# Shaping a nanobody to an endonuclease-like target, side chain by side chain

## The surface under the binder

The surface covered here combines a greasy strip, a few charged side chains and an exposed strand edge. It belongs to a PD-(D/E)XK endonuclease-like domain-containing protein from a Woesearchaeota archaeon. The binder is a nanobody, a single antibody domain that reaches its target mainly through three loops, the CDRs.

Target sequence: MVGQQSEARLVNRWLAKFHRTDPQWTRVRLGQVANHKEAKMYSVILRWADAVFLHDGKIHIVEGKLRPAPGAFGQLELYAELIKVTPEFSQYKSWHVVQILLTPIVDLNMVEQAKKKGILYEVFNDF

Starting nanobody sequence: QVQLVESGGGLVQAGGSLRLSCAVSGRTSDIYAVGWFRQAPGKEREFVATIRWSDGRTLYADSVKGRFTISRDTAKNMVFLQMNSLKIEDTALYYCAVNVVRVSGPYKRESLFVYWGQGTQVTVSS

Modelled complex:
Amino acid sequence: MVGQQSEARLVNRWLAKFHRTDPQWTRVRLGQVANHKEAKMYSVILRWADAVFLHDGKIHIVEGKLRPAPGAFGQLELYAELIKVTPEFSQYKSWHVVQILLTPIVDLNMVEQAKKKGILYEVFNDF
Amino acid sequence: QVQLVESGGGLVQAGGSLRLSCAVSGRTSDIYAVGWFRQAPGKEREFVATIRWSDGRTLYADSVKGRFTISRDTAKNMVFLQMNSLKIEDTALYYCAVNVVRVSGPYKRESLFVYWGQGTQVTVSS
């Protein structure tokens, strides 16, 4: 989809420009890993963060949106809980989690909502 | 939640100087950058200069580099634009504007600035 490709470009360009030397992953599956029977049953409901990166002793979860919407906050809030039970990140389970909504536009109402939820609202539009 | 009042505009001869001031009030703790934009008659509003609030880093439009200087007084929540070697093409309505969100990259796009003053007129005569 054009919007999803543009959101991937947004996130990838931002990481390359500002976090190039930080350990990072894109399209990150989050949550507990079921046994192979449960993994098969849950494959259609897997949760994927756009990116995760490590910086300054904190683990950062990134969602890129061309237009921020209320659903993005629910995604980030869920991902902040799921990463604590994600086996691939178990060595970081005690690290502070930073949630980032990455977007090319300024939406004052969403900025205020992000502040209330402790989510970083980050603007990047050079992608 | 942020209010801006520009002052210091007026009539000046080409080659002259003028200093604009912008008083910023309200929720000033939200400020990330303050900028000056200008709109000449019949033209689109254009970027002139910005200053990042945290560290004072500046950015200028090519057309004003070396002639204009933006500065800030964080204690008084004031921003200034010193305009030297003024040209007739500098004639415009000058706006102060505030950005209140983190930006990865330069603070120069008009869409990044969400609070605006009413503007102060600068007229440069030959």

Residues are numbered sequentially along each chain as shown. On the target, helices supply Trp14, Phe18, Leu108, Val111, Glu112 and Lys115, a strand runs from Leu120 to Phe124, and loops add Pro104, Val106, Asn125 and Asp126. The binder's CDR3 covers most of this. Its Val101 sits among target Val106, Val111, Tyr121 and Val123, its Arg102 pairs with target Glu122, and its Ser104 hydrogen-bonds to target Trp14 and Glu122. From CDR1, Arg27 faces target Glu112 and Asp30 faces target Lys115.

All structures and binding effects described here are computed predictions; none has been measured. Each design applies one or more swaps to the reference, meaning the best design so far.

## The far end of CDR3

The first design combines p.Ser29Leu in CDR1 with p.Leu112Asn and p.Val114Gly in CDR3. Ser29 has no steady target contact, Leu112 only grazes target Val106, Val123 and Asn125, and Val114 packs against target Val106 and Leu108. Were the binder to take on all three swaps, the predicted result would be an improvement in binding, so this design becomes the reference. Asn112 now hydrogen-bonds to target Asn125, and the binder's Arg109 gains a salt bridge with target Asp126, while Gly114 keeps only a light touch on Leu108. New polar contacts may outweigh the lost packing, but the three swaps cannot be separated.

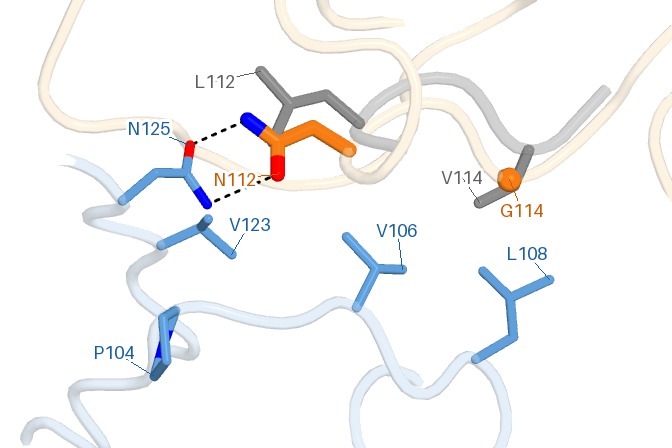
Close-up of p.Leu112Asn and p.Val114Gly near target Pro104, Val106, Leu108, Val123 and Asn125, with old side chains gray, new ones orange and target residues blue. Only one of the repeated predictions is pictured each time, with dashes for its possible hydrogen bonds; a bond that most other predictions lack is treated as absent in the text.

Next comes p.Tyr115Asn. Tyr115, near the end of CDR3, lays its ring against target Leu108. The swap appears, in the model, to impair binding to the target severely, and the reference stays. Asn115 makes no steady contact. A small polar side chain probably cannot replace the nonpolar surface that the tyrosine ring offers to leucine.

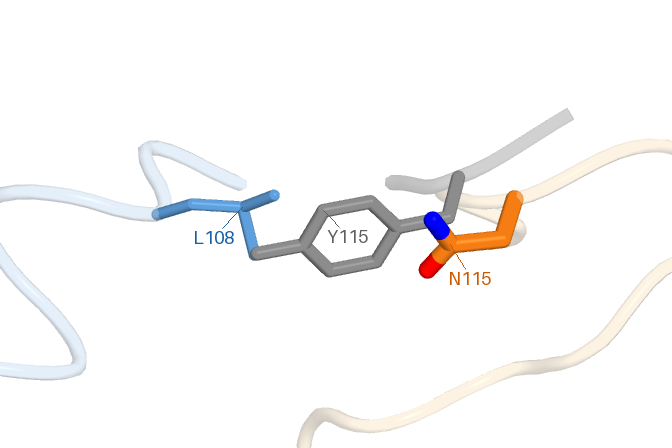
Close-up of p.Tyr115Asn beside target Leu108.

## The middle of CDR3, along the strand edge

Here p.Ser104Gln is paired with p.Arg109Val. Ser104 hydrogen-bonds to target Trp14 and Glu122, packs against Phe18 and Phe124, and shares a backbone-to-backbone hydrogen bond with Val123. Arg109 packs on target Asn125 and pairs with Asp126. Against the target, the double variant is predicted to perform far worse than the reference, which is kept. The model cannot place this variant reliably, so there are no new contacts to read. Glutamine's extra bulk and the loss of arginine's charge are both plausible causes, and this design cannot tell them apart.

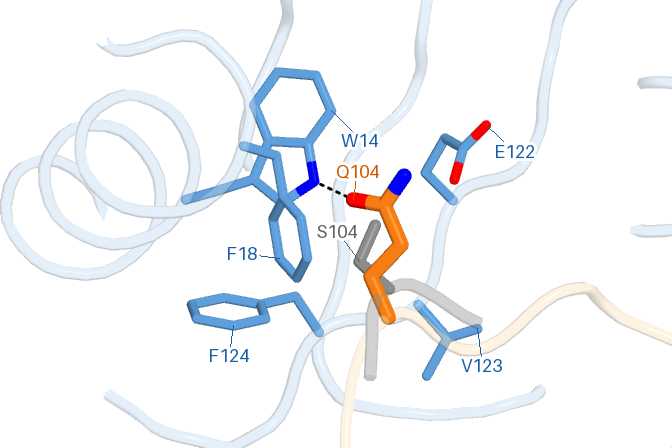
Close-up of p.Ser104Gln near target Trp14, Phe18, Glu122, Val123 and Phe124.

One position before that serine, p.Val103Phe replaces a compact side chain that packs on target Val123. When the swap is applied, contact with the target should weaken greatly, according to the prediction, and the reference is unchanged. Again the binding pose is too uncertain to interpret. Phenylalanine is nonpolar like valine but much larger, so lack of room is a reasonable inference.

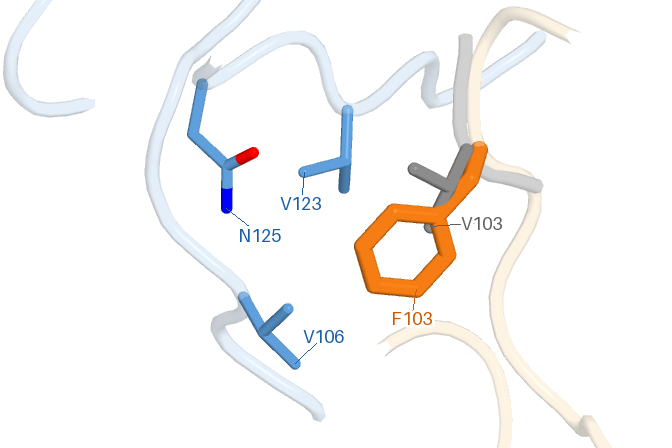
Close-up of p.Val103Phe near target Val106, Val123 and Asn125.

## Positions behind the contact surface

Two swaps now fall outside CDR3: p.Val34Met in CDR1 and p.Arg52Ser in CDR2. Neither original residue has a steady contact with the target. The predicted affinity of this variant, set against the reference, comes out ahead, and both swaps are carried forward. Met34 and Ser52 make no steady contact either. The one listed change is that the binder's Arg27 no longer sits close to the like-charged Lys115 of the target. Less repulsion might help, though that is thin evidence, and the contribution of each swap is unknown.

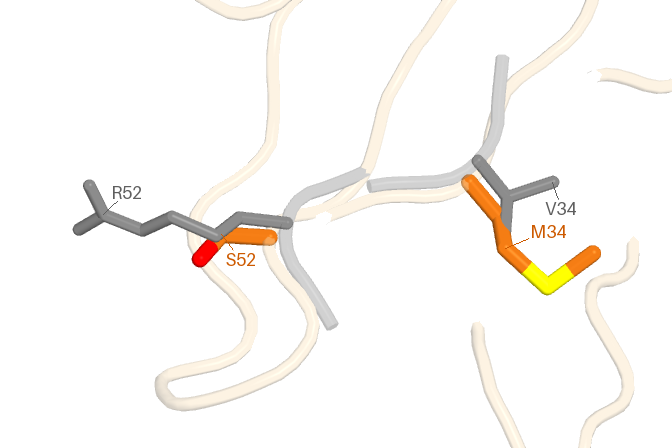
Close-up of p.Val34Met and p.Arg52Ser, with no target residue close enough to be drawn.

## The valine pocket and the charged helix

The next design joins p.Val101Pro to p.Ser111Asp, both in CDR3. Val101 packs against target Val106, Val111, Tyr121 and Val123, whereas Ser111 just brushes Val106. Were the binder to take on both swaps, the expected result would be a large loss of binding, and the reference remains. No dependable pose shows what replaces the old contacts. Proline's rigid backbone may disturb the loop, but the added aspartate could also contribute.

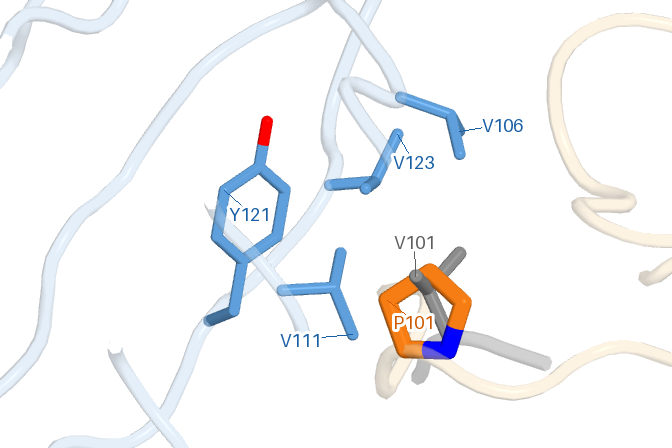
Close-up of p.Val101Pro near target Val106, Val111, Tyr121 and Val123.

In CDR1, p.Asp30Ser removes the acid that forms a salt bridge with target Lys115. The swap appears to impair binding to the target, and by a wide margin in the prediction, so it is not kept. Ser30 does hydrogen-bond to Lys115, but the neighboring Arg27 of the binder loses its salt bridge with target Glu112. The loss of two charge pairs together is a likely reason.

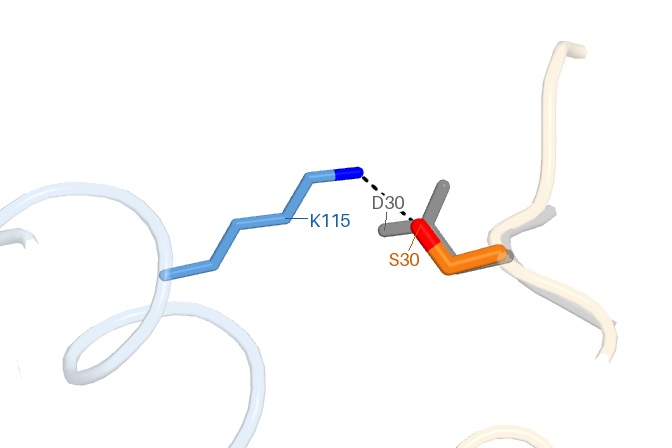
Close-up of p.Asp30Ser beside target Lys115.

## Back to the serine at the strand edge

This time position 104 changes alone, through p.Ser104Leu. The reference still has the serine, with its hydrogen bonds to target Trp14 and Glu122 and its packing against Phe18 and Phe124. Against the target, the leucine form is predicted to perform far worse than the reference, which stands. The model offers no trustworthy pose. Leucine cannot form the side-chain hydrogen bonds, but glutamine could and its design also fell far behind, so excess size is the explanation that suits both.

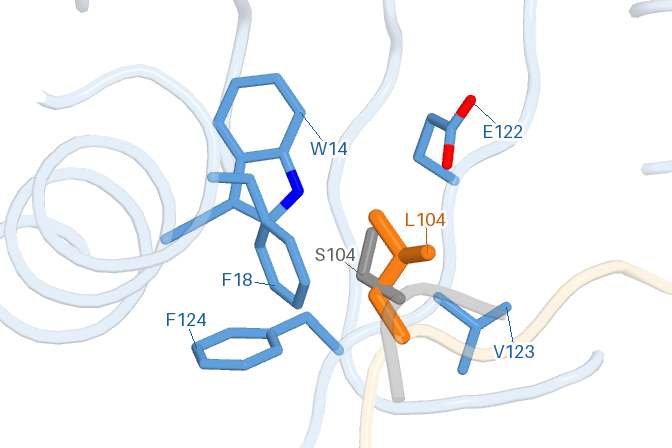
Close-up of p.Ser104Leu near target Trp14, Phe18, Glu122, Val123 and Phe124.

## Both ends of the contact

Three swaps come together: p.Arg27Tyr, p.Arg109Asn and p.Tyr115Ile. In the reference, Arg27 pairs with target Glu112, Arg109 packs on Asn125 and pairs with Asp126, and Tyr115 packs on Leu108. When they are applied, contact with the target should weaken, the model suggests, and the reference holds. Tyr27 has no steady contact, Asn109 hydrogen-bonds to Asn125, and Ile115 only skims Leu108, although the binder's Leu29 now packs on Glu112. The loss of both arginine salt bridges fits the result, but no single swap can be blamed.

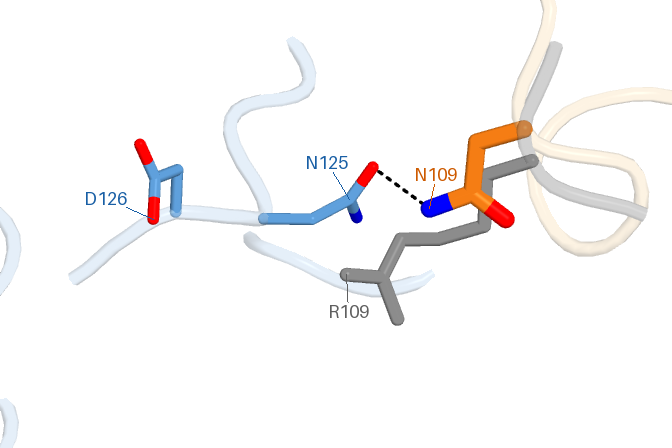
Close-up of p.Arg109Asn near target Asn125 and Asp126.

At the start of CDR3, p.Asn99Leu alters a residue with no steady target contact. The predicted affinity of this variant, set against the reference, comes out ahead, and the swap is carried forward. Leu99 does not make steady contact either. The contacts do not explain the gain; an effect within the binder itself is possible but not shown.

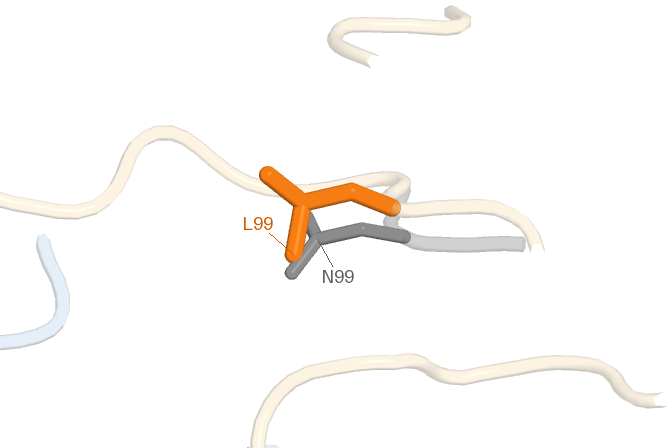
Close-up of p.Asn99Leu, with no target residue close enough to be drawn.

## Asn112 and the target's end loop

Now p.Leu29Ser and p.Asn112Leu restore two of the starting residues. Leu29 has no steady contact, while Asn112 hydrogen-bonds to target Asn125. Were the binder to take on both swaps, the predicted result would be a large loss of binding, so the reference stays. Ser29 and Leu112 make only glancing contacts. Elsewhere on the binder, Val103 loses its packing on target Val123, Arg109 loses its salt bridge with Asp126, and Arg27 and Asp30 come near the like-charged Lys115 and Glu112. Losing the polar link to Asn125 may contribute, though the swaps remain entangled.

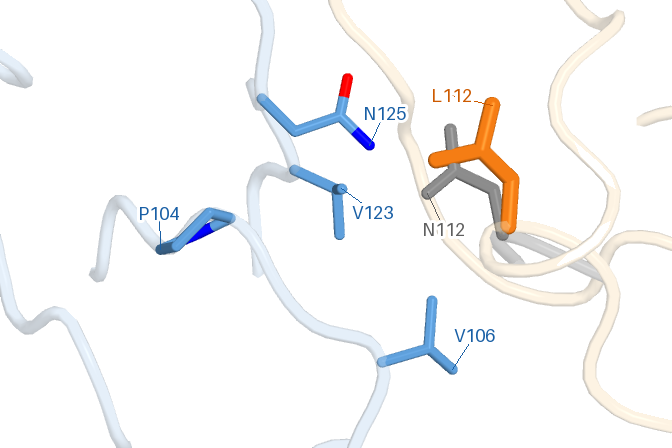
Close-up of p.Asn112Leu near target Pro104, Val106, Val123 and Asn125.

A single swap, p.Asn112Gly, tests the same position by removing the side chain that hydrogen-bonds to target Asn125. It appears, by prediction, to impair binding to the target severely, and the reference is retained. Gly112 merely grazes Val106, and the binder's Arg109 no longer packs on Asn125. The simplest inference is that glycine has no side chain with which to keep the polar contact.

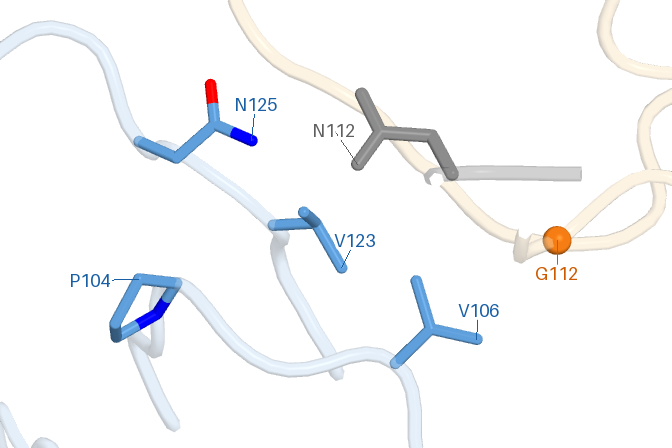
Close-up of p.Asn112Gly near target Pro104, Val106, Val123 and Asn125.

## Asp30, Lys115 and the neighboring strand

The swap p.Asp30Ser returns, now on a reference that carries Leu99. Asp30 packs on target Lys115 and forms a salt bridge with it. Against the target, the serine form is predicted to perform about on a par with the reference, which is left as it was. Ser30 has only slight contact with Lys115. Unlike before, no loss of the Arg27 salt bridge with target Glu112 appears, which may be why the cost is missing this time.

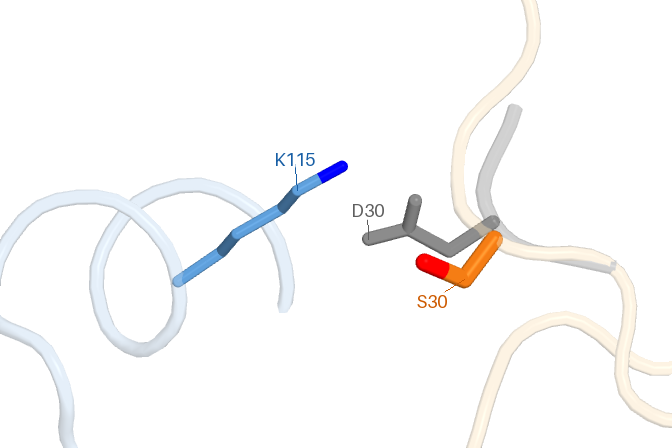
Close-up of p.Asp30Ser beside target Lys115, in the Leu99 background.

Next, p.Asp30Glu is combined with p.Val103Asp. Asp30 has the Lys115 contacts just described, and Val103 packs on target Val123. When both are applied, contact with the target should weaken greatly, in the model's estimate, and the reference persists. No pose is secure enough to describe. Glutamate keeps the negative charge at position 30, so the more suspect change is a charged aspartate where a nonpolar side chain met valine, though the pair was not split.

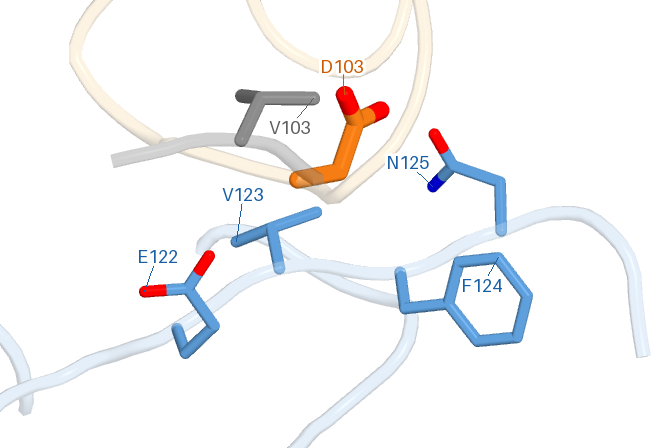
Close-up of p.Val103Asp near target Glu122, Val123, Phe124 and Asn125, with the variant laid onto the earlier design's pose.

## Arg102 and its acidic partner

This design joins p.Arg102Thr, p.Asn112Trp and p.Gly114Ser. Arg102 packs on target Glu122, forms a salt bridge with it, and shares a backbone-to-backbone hydrogen bond with Val123. Asn112 hydrogen-bonds to Asn125, and Gly114 scarcely meets Leu108. The predicted affinity of the triple variant, set against the reference, comes out far behind, so nothing is carried forward. Its pose is too doubtful to yield contacts. Threonine has no charge to pair with Glu122, a likely part of the problem, but the other swaps may share in it.

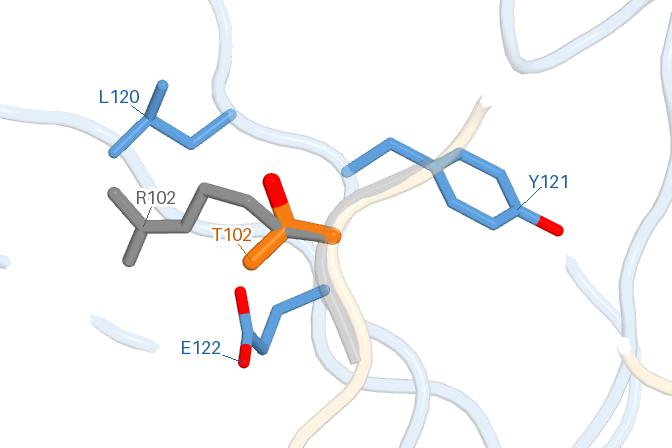
Close-up of p.Arg102Thr near target Leu120, Tyr121 and Glu122.

## The edge between Lys115 and Asp126

Finally, p.Asp30Tyr is paired with p.Ser111Asp. Asp30 holds its salt bridge with target Lys115, and Ser111 lightly touches Val106. Were the binder to take on both swaps, the predicted result would be a loss of binding, and the reference is kept. Tyr30 and Asp111 make only light contacts with Lys115 and Val106, and the binder's Arg109 loses its salt bridge with target Asp126. Fewer charge pairs could account for the decline, without showing which swap matters more.

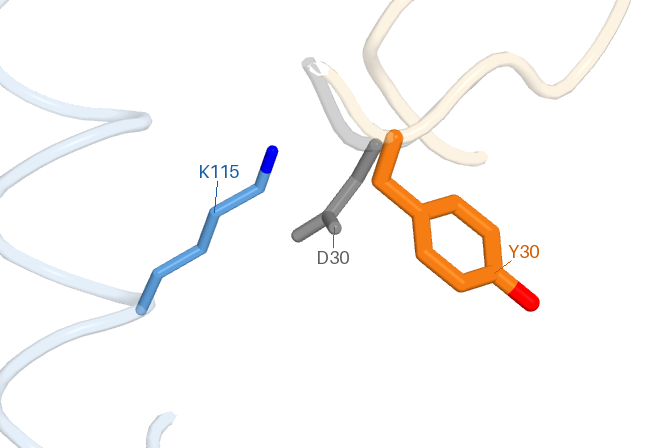
Close-up of p.Asp30Tyr beside target Lys115.

## The design that remains

The overall best design carries p.Ser29Leu, p.Val34Met, p.Arg52Ser, p.Asn99Leu, p.Leu112Asn and p.Val114Gly. It is predicted to bind far better than the starting nanobody.

Final nanobody sequence: QVQLVESGGGLVQAGGSLRLSCAVSGRTLDIYAMGWFRQAPGKEREFVATISWSDGRTLYADSVKGRFTISRDTAKNMVFLQMNSLKIEDTALYYCAVLVVRVSGPYKRESNFGYWGQGTQVTVSS

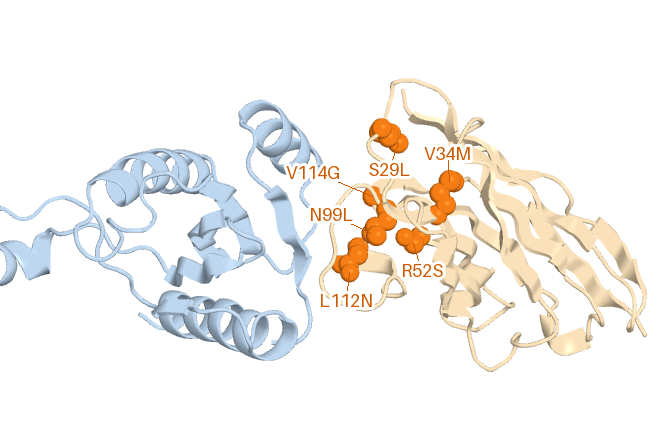
The whole final complex, with the target pale blue, the binder pale orange and the side chains that differ from the start shown as orange spheres.

## What this target wants from a binder

The predictions favor a CDR3 that carries most of the interface. Position 103 suits a compact nonpolar side chain against target Val123; phenylalanine alone is strongly disfavored, and aspartate fares badly in company. Position 104 wants a small serine beside Trp14, Phe18, Glu122 and Phe124, not a bulkier residue. Asn112 should keep its polar link to Asn125, and Tyr115 its aromatic cover over Leu108.

Other lessons are less certain because the swaps came in groups. Val101 looks well suited to its nonpolar pocket, Arg102 to Glu122, and Arg109 to Asn125 and Asp126. In CDR1, Arg27 appears useful opposite Glu112, whereas the value of Asp30 opposite Lys115 depends on the background: serine there is costly in one reference and neutral in the next.

The predictions also favor several changes with no steady target contact, at positions 29, 34, 52 and 99. Only p.Asn99Leu was tested alone, and its benefit remains unexplained. Contacts are therefore a good guide to what should be protected, but not a complete guide to what can be improved.